# Shaping a nanobody against a DsbA-like protein

The target is a DSBA-like thioredoxin domain-containing protein from Actinoalloteichus, and the sequence here may be just one domain of it. The binding site spans helices and neighbouring loops, mixing aromatic and aliphatic side chains with charged residues and exposed backbone.

Target sequence: MIEQTAADVPTDRGATSTLDVEIWFDFACPWCWIGARRWDAALARFAHADRVQTRWRSFELRPGYAGTPPRLLVEIMREDWAMDEATVTEILERIRSEGNTEGLQLRPESVRPVSTLDAHRLTQAAVEHGVGDAVRESLFTAYQRDLADLADRDLLTELAAAAGLDRAVAAQLWRTDAYSDVVHTEHARAAEVGATAVPAYRIGGGTHSGSLATEELLELLEEAWRARSSIPG

Starting nanobody: QVQLVESGGGLVQAGGSLRLSCAASGYTNFIYNMGWYRQAPGKERELVAGIFSSDGFTYYADSVKGRFTISRDNAKNTVYLQMNSLKPEDTAVYYCAAQLYYDPNEAYWGQGTQVTVSS

Folding the sequences together gives this model.
């Protein structure tokens, strides 16, 4: 006898006990890498971390940006934004200092903005193959610390392979437009949920834009968990 | 297309205060940073203050540190410049500027608002 799915669906307490979290990020965003560390630290302290499902959502700081001719971010800040050298130094030192508090070697003075579309497409494929976290970390490290060109498909293939993604997956990706629509849809959803900056965190139905301390992230997790537990049923 | 509308300029006596506002509108949802620049007659445009969207970090020209405060209301995409202890040398046209995530190489500018500080 074939059971009917609706009447015999196994009780899935995960659906009522799982806390869904969305985090929007770009590899070009140093605060997103810092935010990932602070998120991990908050989860390590959260008593119900095993109930949290984190979904990393693609966002492009510079969609459609070709990065040609190559320019340093500091050149853009000084020349296009008319910032004096002391101001630029102050801004970059804050970024470096905050990265250091999380064990990250950020090098904002040497960064050259490039397209991150293919990096995001690759990360989407990596998620489907169970290595999304490793690939995301590899690409952050490559861009922010090692100053690598994340628009270079050969480099992307090598970085993802070192993080556990079969080279054939990347090769197939480059022959198609796979995941471009997913990247664009996730990017657009950030604005739909009220995000105004990255990193952005959607926790318990609330959206929080920008950099948050580990303690703030933990407080949001605890608040969202209590709110779910207090709902009748 | 982003549009920036400044308000709050005017005439004030030295030692006084003014609050400038800049509201951003248009099709962009993410402004990378917003800031205030000023230009006095015969001088080049100079940075006054700015604020980044990602972490709210504020930065100031040395000439205004301690006297001016920039702040942002993210819900309204509006930036404020509180100008205290105004001096005659603060007299200038004040321009709001924004850089968007979509085109970080190009700043968008408001039409400017005149601030005049008299003794």
């Amino acid at each position: 006898m074939i059971e009917q799915t609706a009447a015999d669906v196994p009780t899935d307490r995960g659906a009522t006990s799982t806390l869904d979290v969305e985090i929007w990020f770009d590899f070009a965003c140093p605060w997103c890498w810092i935010g990932a560390r602070r998120w991990d630290a908050a989860l390590a302290r959260f008593a119900h971390a095993d109930r949290v499902q984190t979904r990393w959502r693609s966002f492009e700081l510079r969609p459609g940006y070709a990065g040609t001719p190559p320019r340093l971010l500091v050149e853009i800040m000084r020349e296009d934004w008319a910032m004096d050298e002391a101001t630029v130094t102050e801004i970059l030192e804050r970024i470096r200092s905050e990265g250091n508090t999380e064990g990250l070697q950020l090098r904002p003075e040497s960064v050259r903005p490039v397209s991150t579309l293919d990096a995001h497409r690759l990360t989407q494929a990596a998620v489907e193959h169970g290595v999304g976290d490793a690939v995301r970390e590899s690409l952050f490290t490559a861009y922010q610390r090692d100053l690598a060109d994340l628009a270079d498909r050969d480099l992307l293939t090598e970085l993802a392979a070192a993080a556990g993604l079969d080279r054939a997956v990347a090769a197939q990706l480059w022959r198609t437009d796979a995941y471009s629509d997913v990247v664009h849809t996730e990017h657009a959803r950030a604005a739909e949920v009220g995000a105004t900056a990255v990193p952005a965190y959607r926790i318990g139905g609330g959206t929080h834009s920008g950099s948050l301390a580990t303690e703030e992230l933990l407080e949001l997790l605890e608040e969202a968990w209590r709110a779910r537990s207090s709902i009748p049923g | 297309q982003v549009q920036l509308v400044e308000s709050g300029g005017g005439l004030v006596q030295a030692g006084g205060s003014l609050r400038l506002s800049c509201a951003a509108s248009g099709y962009t949802n993410f402004i990378y940073n917003m800031g205030w620049y000023r230009q006095a007659p015969g001088k080049e445009r100079e940075l006054v203050a700015g604020i980044f969207s990602s972490d709210g970090f504020t930065y100031y020209a040395d000439s205004v540190k301690g006297r001016f405060t920039i702040s942002r209301d993210n819900a309204k995409n509006t930036v404020y410049l509180q100008m205290n202890s105004l001096k005659p040398e603060d007299t200038a046209v004040y321009y709001c500027a924004a850089q968007l995530y979509y085109d970080p190489n190009e700043a968008y500018w408001g039409q400017g608002t005149q601030v005049t500080v008299s003794s």

All structures and binding outcomes here are computer predictions, not measurements. Residues are numbered sequentially along each chain, without an antibody numbering scheme. Every mutation is in the nanobody, and target residues are identified as such. Each design is built from the best design so far and compared with it.

## The aromatic residues of CDR1 and CDR2, and the CDR3 proline

The first design combines F57->A and P104->S, and is a far poorer predicted binder than the start. F57 in CDR2 originally lies against target E90, I91 and R94. P104 in CDR3 rests on target R62 and hydrogen-bonds through its backbone to target W81. Alanine removes a broad ring and serine probably loosens the loop, but the variant cannot be placed reliably, and either could be responsible.

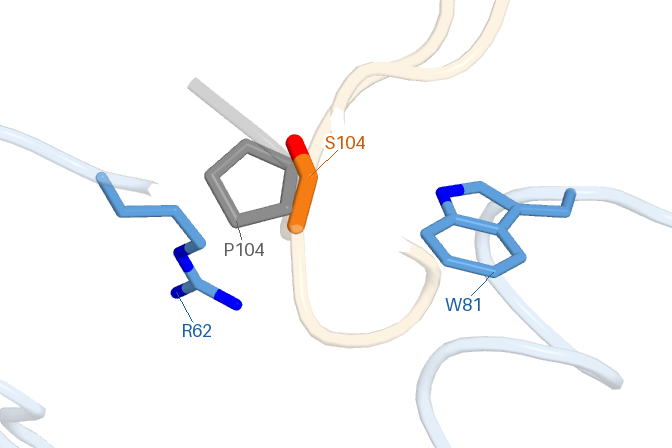
P104->S beside target R62 and W81, with the old side chain in gray, the new one in orange and target residues in blue. Only one of the repeated predictions is pictured each time, with dashes for its possible hydrogen bonds; the text counts only contacts that most of the models share.

Together, F30->Y, F52->Y and F57->W are predicted to impair binding severely. F30 in CDR1 nestles among target F59, A190, A195, T196 and A197, while F52 in CDR2 meets target W81 and I91. All three mutations preserve an aromatic ring but add bulk and a polar group. These surfaces may have little room for such additions, although there is no dependable model of the new complex.

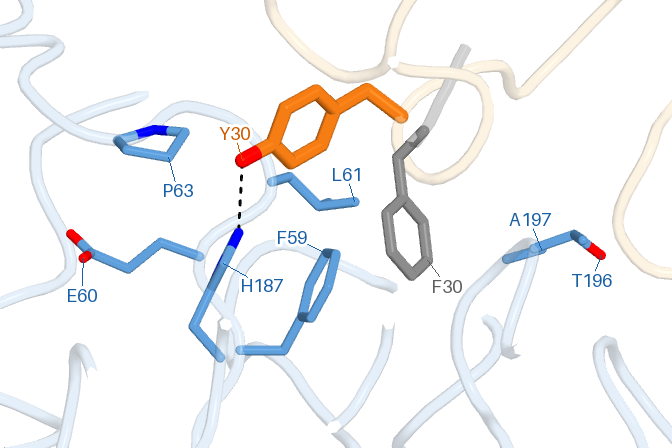
F30->Y with nearby target residues, including F59, H187, T196 and A197.

Pairing F30->L with S53->D gives a much poorer predicted binder. Leucine stays hydrophobic but lacks the flat face that F30 offers target F59. In CDR2, S53 only grazes target T196 and A197, so aspartate might bring a charge to a spot with nothing to balance it. The variant's binding geometry is uncertain, and the starting nanobody remains the best design so far.

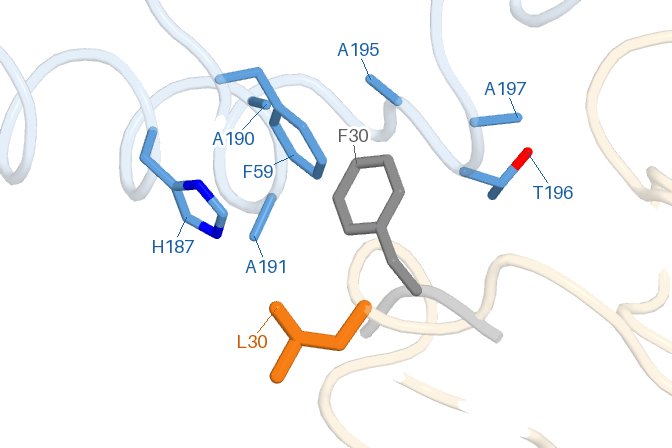
F30->L among target F59, H187, A190, A191 and A195 to A197.

F57->Y with P104->L is predicted to improve binding. Y57 keeps a ring against target R94 and adds a hydrogen bond to target E90, a natural partner for its hydroxyl. L104 retains the contact with target R62 and the backbone bond to target W81, and now also leans on that tryptophan. Elsewhere, framework L47 reaches target M83, while N29 leaves target A191. Either mutation could supply the gain, and both are carried forward.

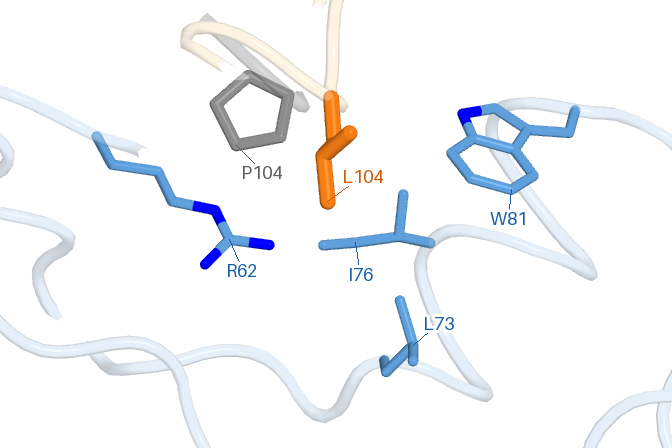
P104->L alongside target R62, L73, I76 and W81.

## The CDR2 salt bridge and the CDR3 surface

A design carrying D55->H and Y102->L is a far poorer predicted binder. D55 in CDR2 sits against target W31 and forms a salt bridge with target R94, which a mostly neutral histidine cannot reproduce. Y102 in CDR3 shares a backbone hydrogen bond with target L61. Losing the charge pair is a plausible cause, but with two mutations and no trustworthy structure, it remains an inference.

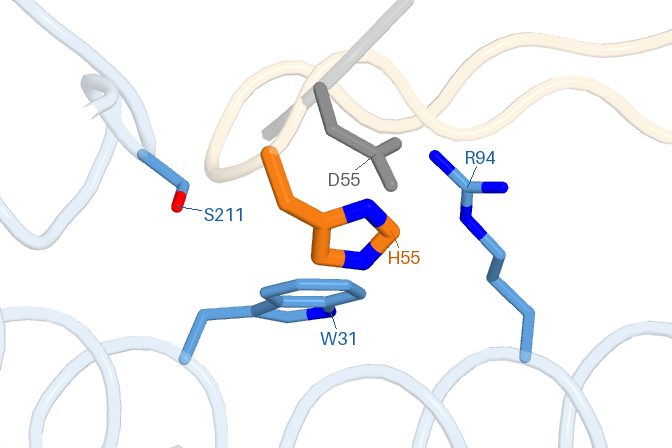
D55->H near target W31, R94 and S211.

On its own, L104->F leaves predicted binding about the same. Phenylalanine preserves leucine's contacts with target R62 and W81, including the backbone hydrogen bond, and extends to target L73 and I76. There appears to be room for a larger hydrophobic group, yet touching more of the target brings no clear benefit. Leucine stays.

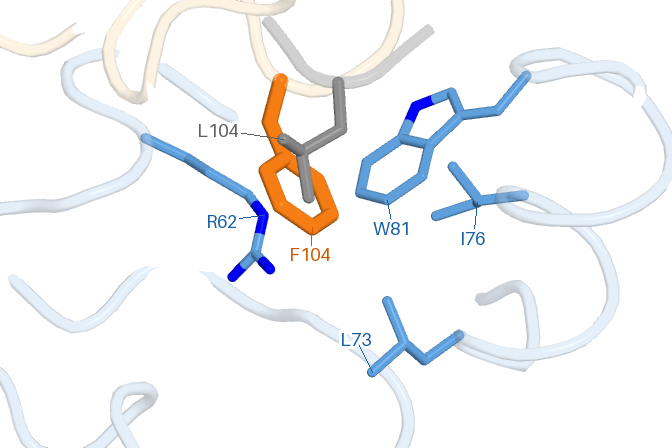
L104->F with target R62, L73, I76 and W81.

Combining Y32->R, Y101->N and N105->Q is predicted to impair binding greatly. In CDR1, R32 contacts target W81 as the tyrosine does. In CDR3, N101 stays against target L61 and adds a backbone bond to target R62, while Q105 settles against target D80. L104, however, loses its packing against target W81. Trading two aromatic rings for polar side chains may cost more than the new contacts return.

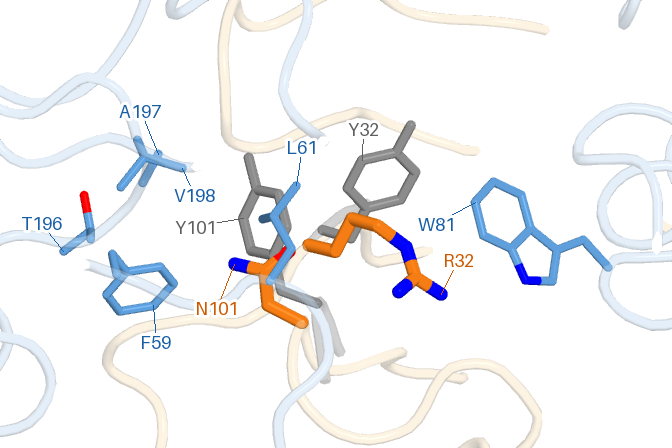
Y101->N and Y32->R with target F59, L61, W81 and T196 to V198.

## Around the target's W81

The single mutation Q99->I makes a better predicted binder. This CDR3 position touches target W81 both before and after, so the likely difference is chemical: a branched hydrocarbon suits the indole ring without burying a polar amide. Contacts also appear between F30 and target A190, L47 and target T87, and Y101 and target F59, while D55 slips off target W31. I99 joins Y57 and L104 in the best design so far.

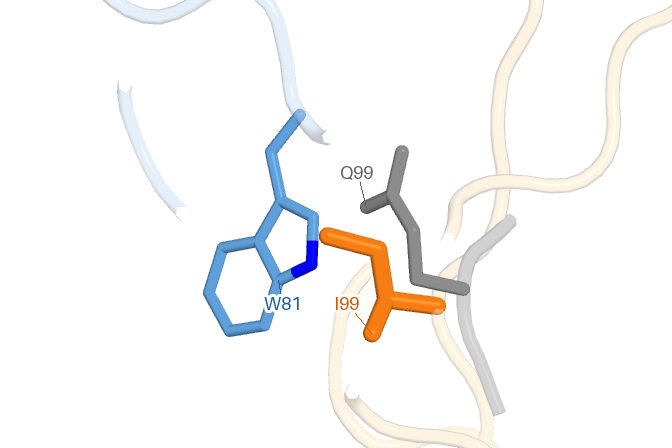
Q99->I next to target W81.

N105->S is predicted to impair binding. In the best design so far, N105 hydrogen-bonds to target R62 and rests against target Y65. The shorter serine seems unable to reach either and merely brushes target D80. The effect spreads along CDR3, with Y101 losing target F59 and V198, and L104 losing target L61.

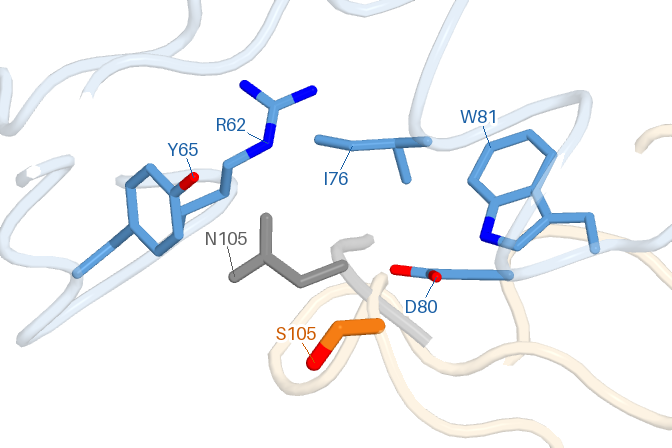
N105->S amid target R62, Y65, I76, D80 and W81.

With F30->A, D55->Q and I99->L, the nanobody becomes a much poorer predicted binder. Alanine removes the ring lodged beside target F59, glutamine gives up the charge that pairs with target R94, and leucine changes the shape presented to target W81. No convincing bound arrangement emerges, and the three effects cannot be separated.

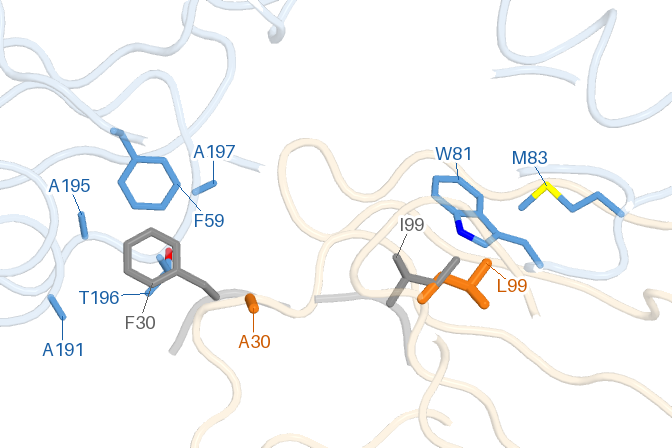
F30->A and I99->L, laid onto the earlier design's pose, with target residues including F59, W81, M83 and T196.

I99->T alone is predicted to impair binding sharply. Threonine still touches target W81, so the contacts do not explain the size of the loss. It branches like isoleucine but is smaller and carries a hydroxyl. Taken with the glutamine result, this suggests that the position needs a substantial nonpolar surface against the tryptophan.

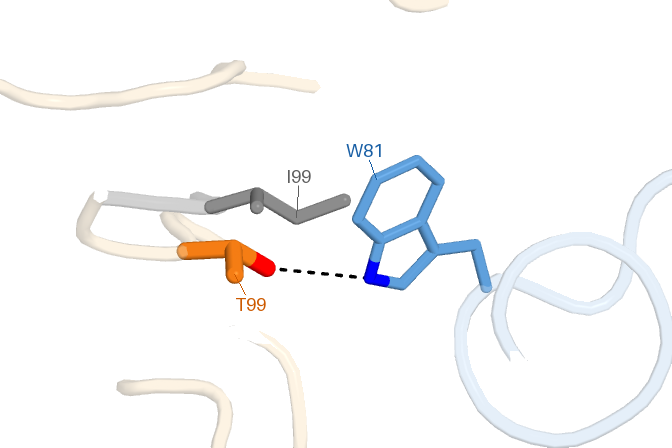
I99->T beside target W81.

## The target's E90 helix and the loops across the site

Y57->R yields a far poorer predicted binder. The tyrosine hydrogen-bonds to target E90 and lies along target R94. Arginine could in principle pair with the glutamate, but it would also put a positive charge beside the target's arginine and remove the ring. That may be the problem, though the variant's position is too uncertain to tell.

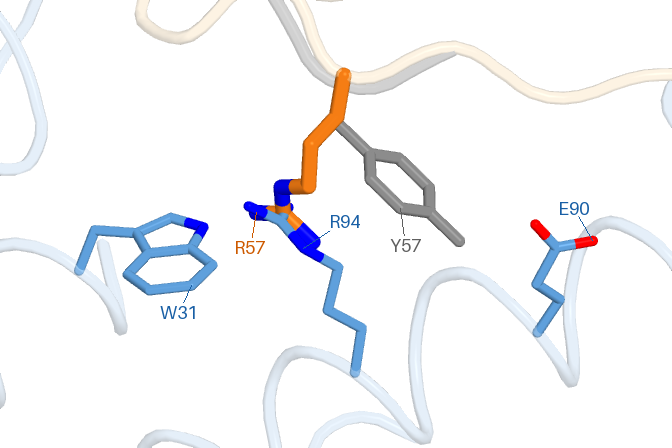
Y57->R, laid onto the earlier design's pose, with target W31, E90 and R94.

The combination of I31->A, I99->V and Y102->H is predicted to impair binding heavily. Position 31 in CDR1 loses its faint contact with target T196, V99 remains on target W81, and position 102 moves from target H187 to P63. Framework Y37 loses packing against target W81 and A82, and L47 leaves target T87. A looser fit around the tryptophan is plausible, but valine cannot be singled out.

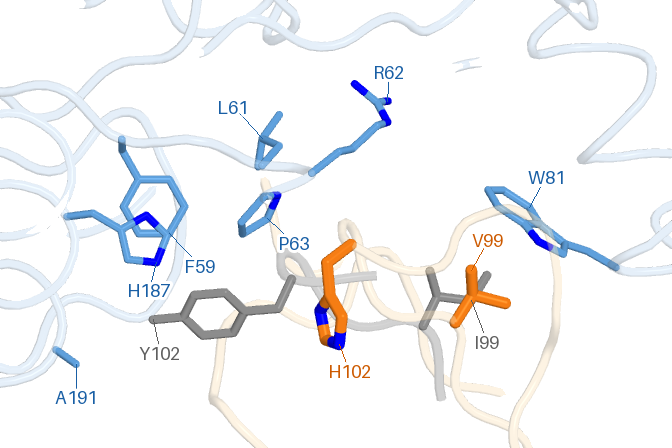
Y102->H and I99->V with target residues including L61, P63, W81 and H187.

S54->K plus Y59->M, both in CDR2, produces a much poorer predicted binder. S54 sits just within reach of target A197 and the target loop from S209 to S211, where a long, charged lysine may not fit. Y59 covers target M83, T87 and I91, a patch that flexible methionine might cover less well. Without a reliable complex, both explanations are tentative.

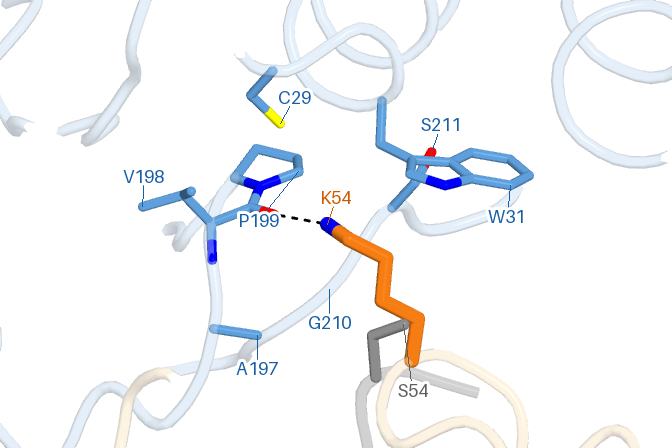
S54->K near target residues including W31, A197, G210 and S211.

## The surfaces beside the target's W81 and W31

L104->Y is predicted to impair binding. Leucine contacts target L61, R62 and W81 and makes the backbone bond to that tryptophan, whereas tyrosine keeps only a glancing contact with target R62. A new salt bridge from framework K65 to target E90 does not make up the difference. Since phenylalanine is tolerated in an earlier design, the added hydroxyl is a likelier cause than the ring.

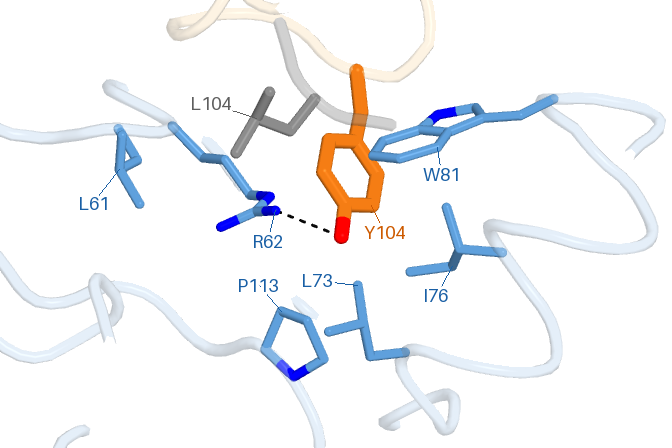
L104->Y with target L61, R62, L73, I76, W81 and P113.

Introducing I99->D and L104->Q gives a far poorer predicted binder. D99 stays against target W81 and even hydrogen-bonds to it, but Q104 loses leucine's contacts and only skims target Y65. The whole nanobody shifts, with N29 gaining a hydrogen bond to target H187 and Y101 losing target F59. The result fits a preference for hydrophobic side chains around the tryptophan.

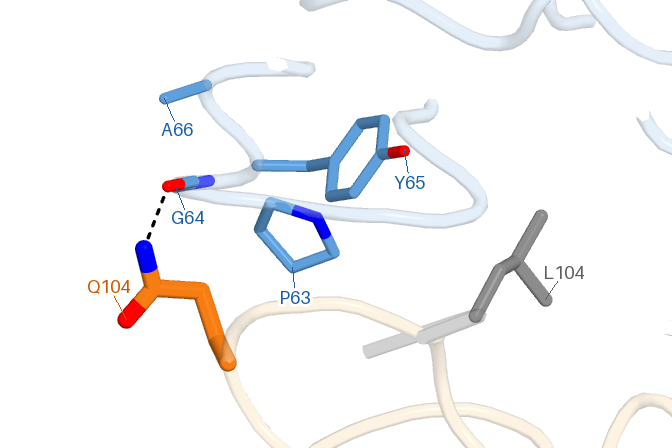
L104->Q, with the old binder laid onto the new pose, beside target P63, G64, Y65 and A66.

Y32->D, S54->A and Y102->S together are predicted to improve binding. D32 largely gives up the tyrosine's contact with target W81. A54 settles against target W31 and makes a backbone hydrogen bond with target S211, recovering interactions seen in the starting nanobody. S102 exchanges contact with target H187 for a backbone bond to target L61. Nearby, D55 regains target W31, Y101 bonds to the backbone of target V198, and L104 reaches target I76, although some other CDR3 contacts lapse. Smaller side chains may let the backbones approach more closely, but no single mutation can take the credit. All three are kept.

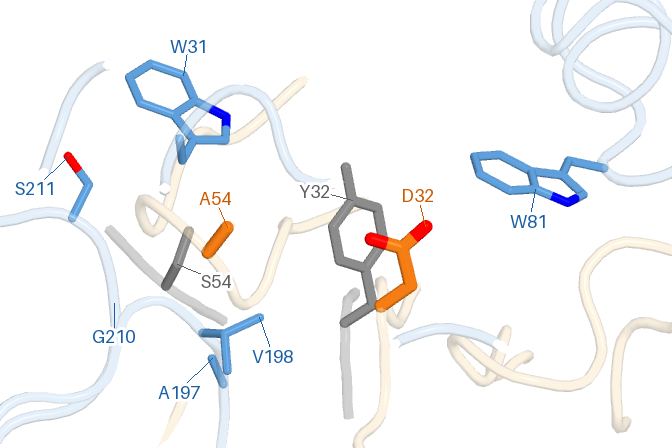
S54->A and Y32->D with target W31, W81, A197, V198, G210 and S211.

## What this target wants from a binder

The best design overall carries Y32->D, S54->A, F57->Y, Q99->I, Y102->S and P104->L, and is a far better predicted binder than the start, with a confidently modelled interface.

Final nanobody: QVQLVESGGGLVQAGGSLRLSCAASGYTNFIDNMGWYRQAPGKERELVAGIFSADGYTYYADSVKGRFTISRDNAKNTVYLQMNSLKPEDTAVYYCAAILYSDLNEAYWGQGTQVTVSS

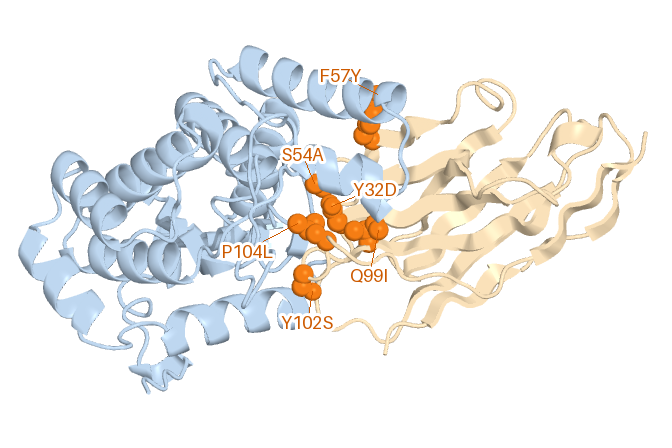
The whole final complex, with the target in pale blue, the nanobody in pale orange and side chains that differ from the start as orange spheres.

The predictions favor a hydrophobic collar around target W81, built from the nanobody's Y37, F52, I99 and L104. Isoleucine at 99 has the clearest support, beating both glutamine and threonine in direct comparisons. Position 104 accepts leucine or phenylalanine, each preserving the backbone hydrogen bond to the tryptophan, while tyrosine does worse.

Along the target helix bearing E90 and R94, the favored arrangement has Y57 supplying a ring and a hydrogen bond, D55 a negative charge, and Y59 an aromatic cover. Across the site, F30 and Y101 lie against target F59 and its neighbouring loops, and asparagine is preferred to serine at 105. The case for keeping F30, F52, D55, Y59 and Y101 is less direct, since each is replaced only alongside other mutations. Likewise, the smaller D32, A54 and S102 are favored as a set.

The models argue against polar side chains at 99 and 104, arginine at 57 and, more tentatively, a long charged residue at 54 or any replacement of F30. They favor a close nonpolar fit at the core, supported by well-placed hydrogen bonds and the salt bridge to target R94.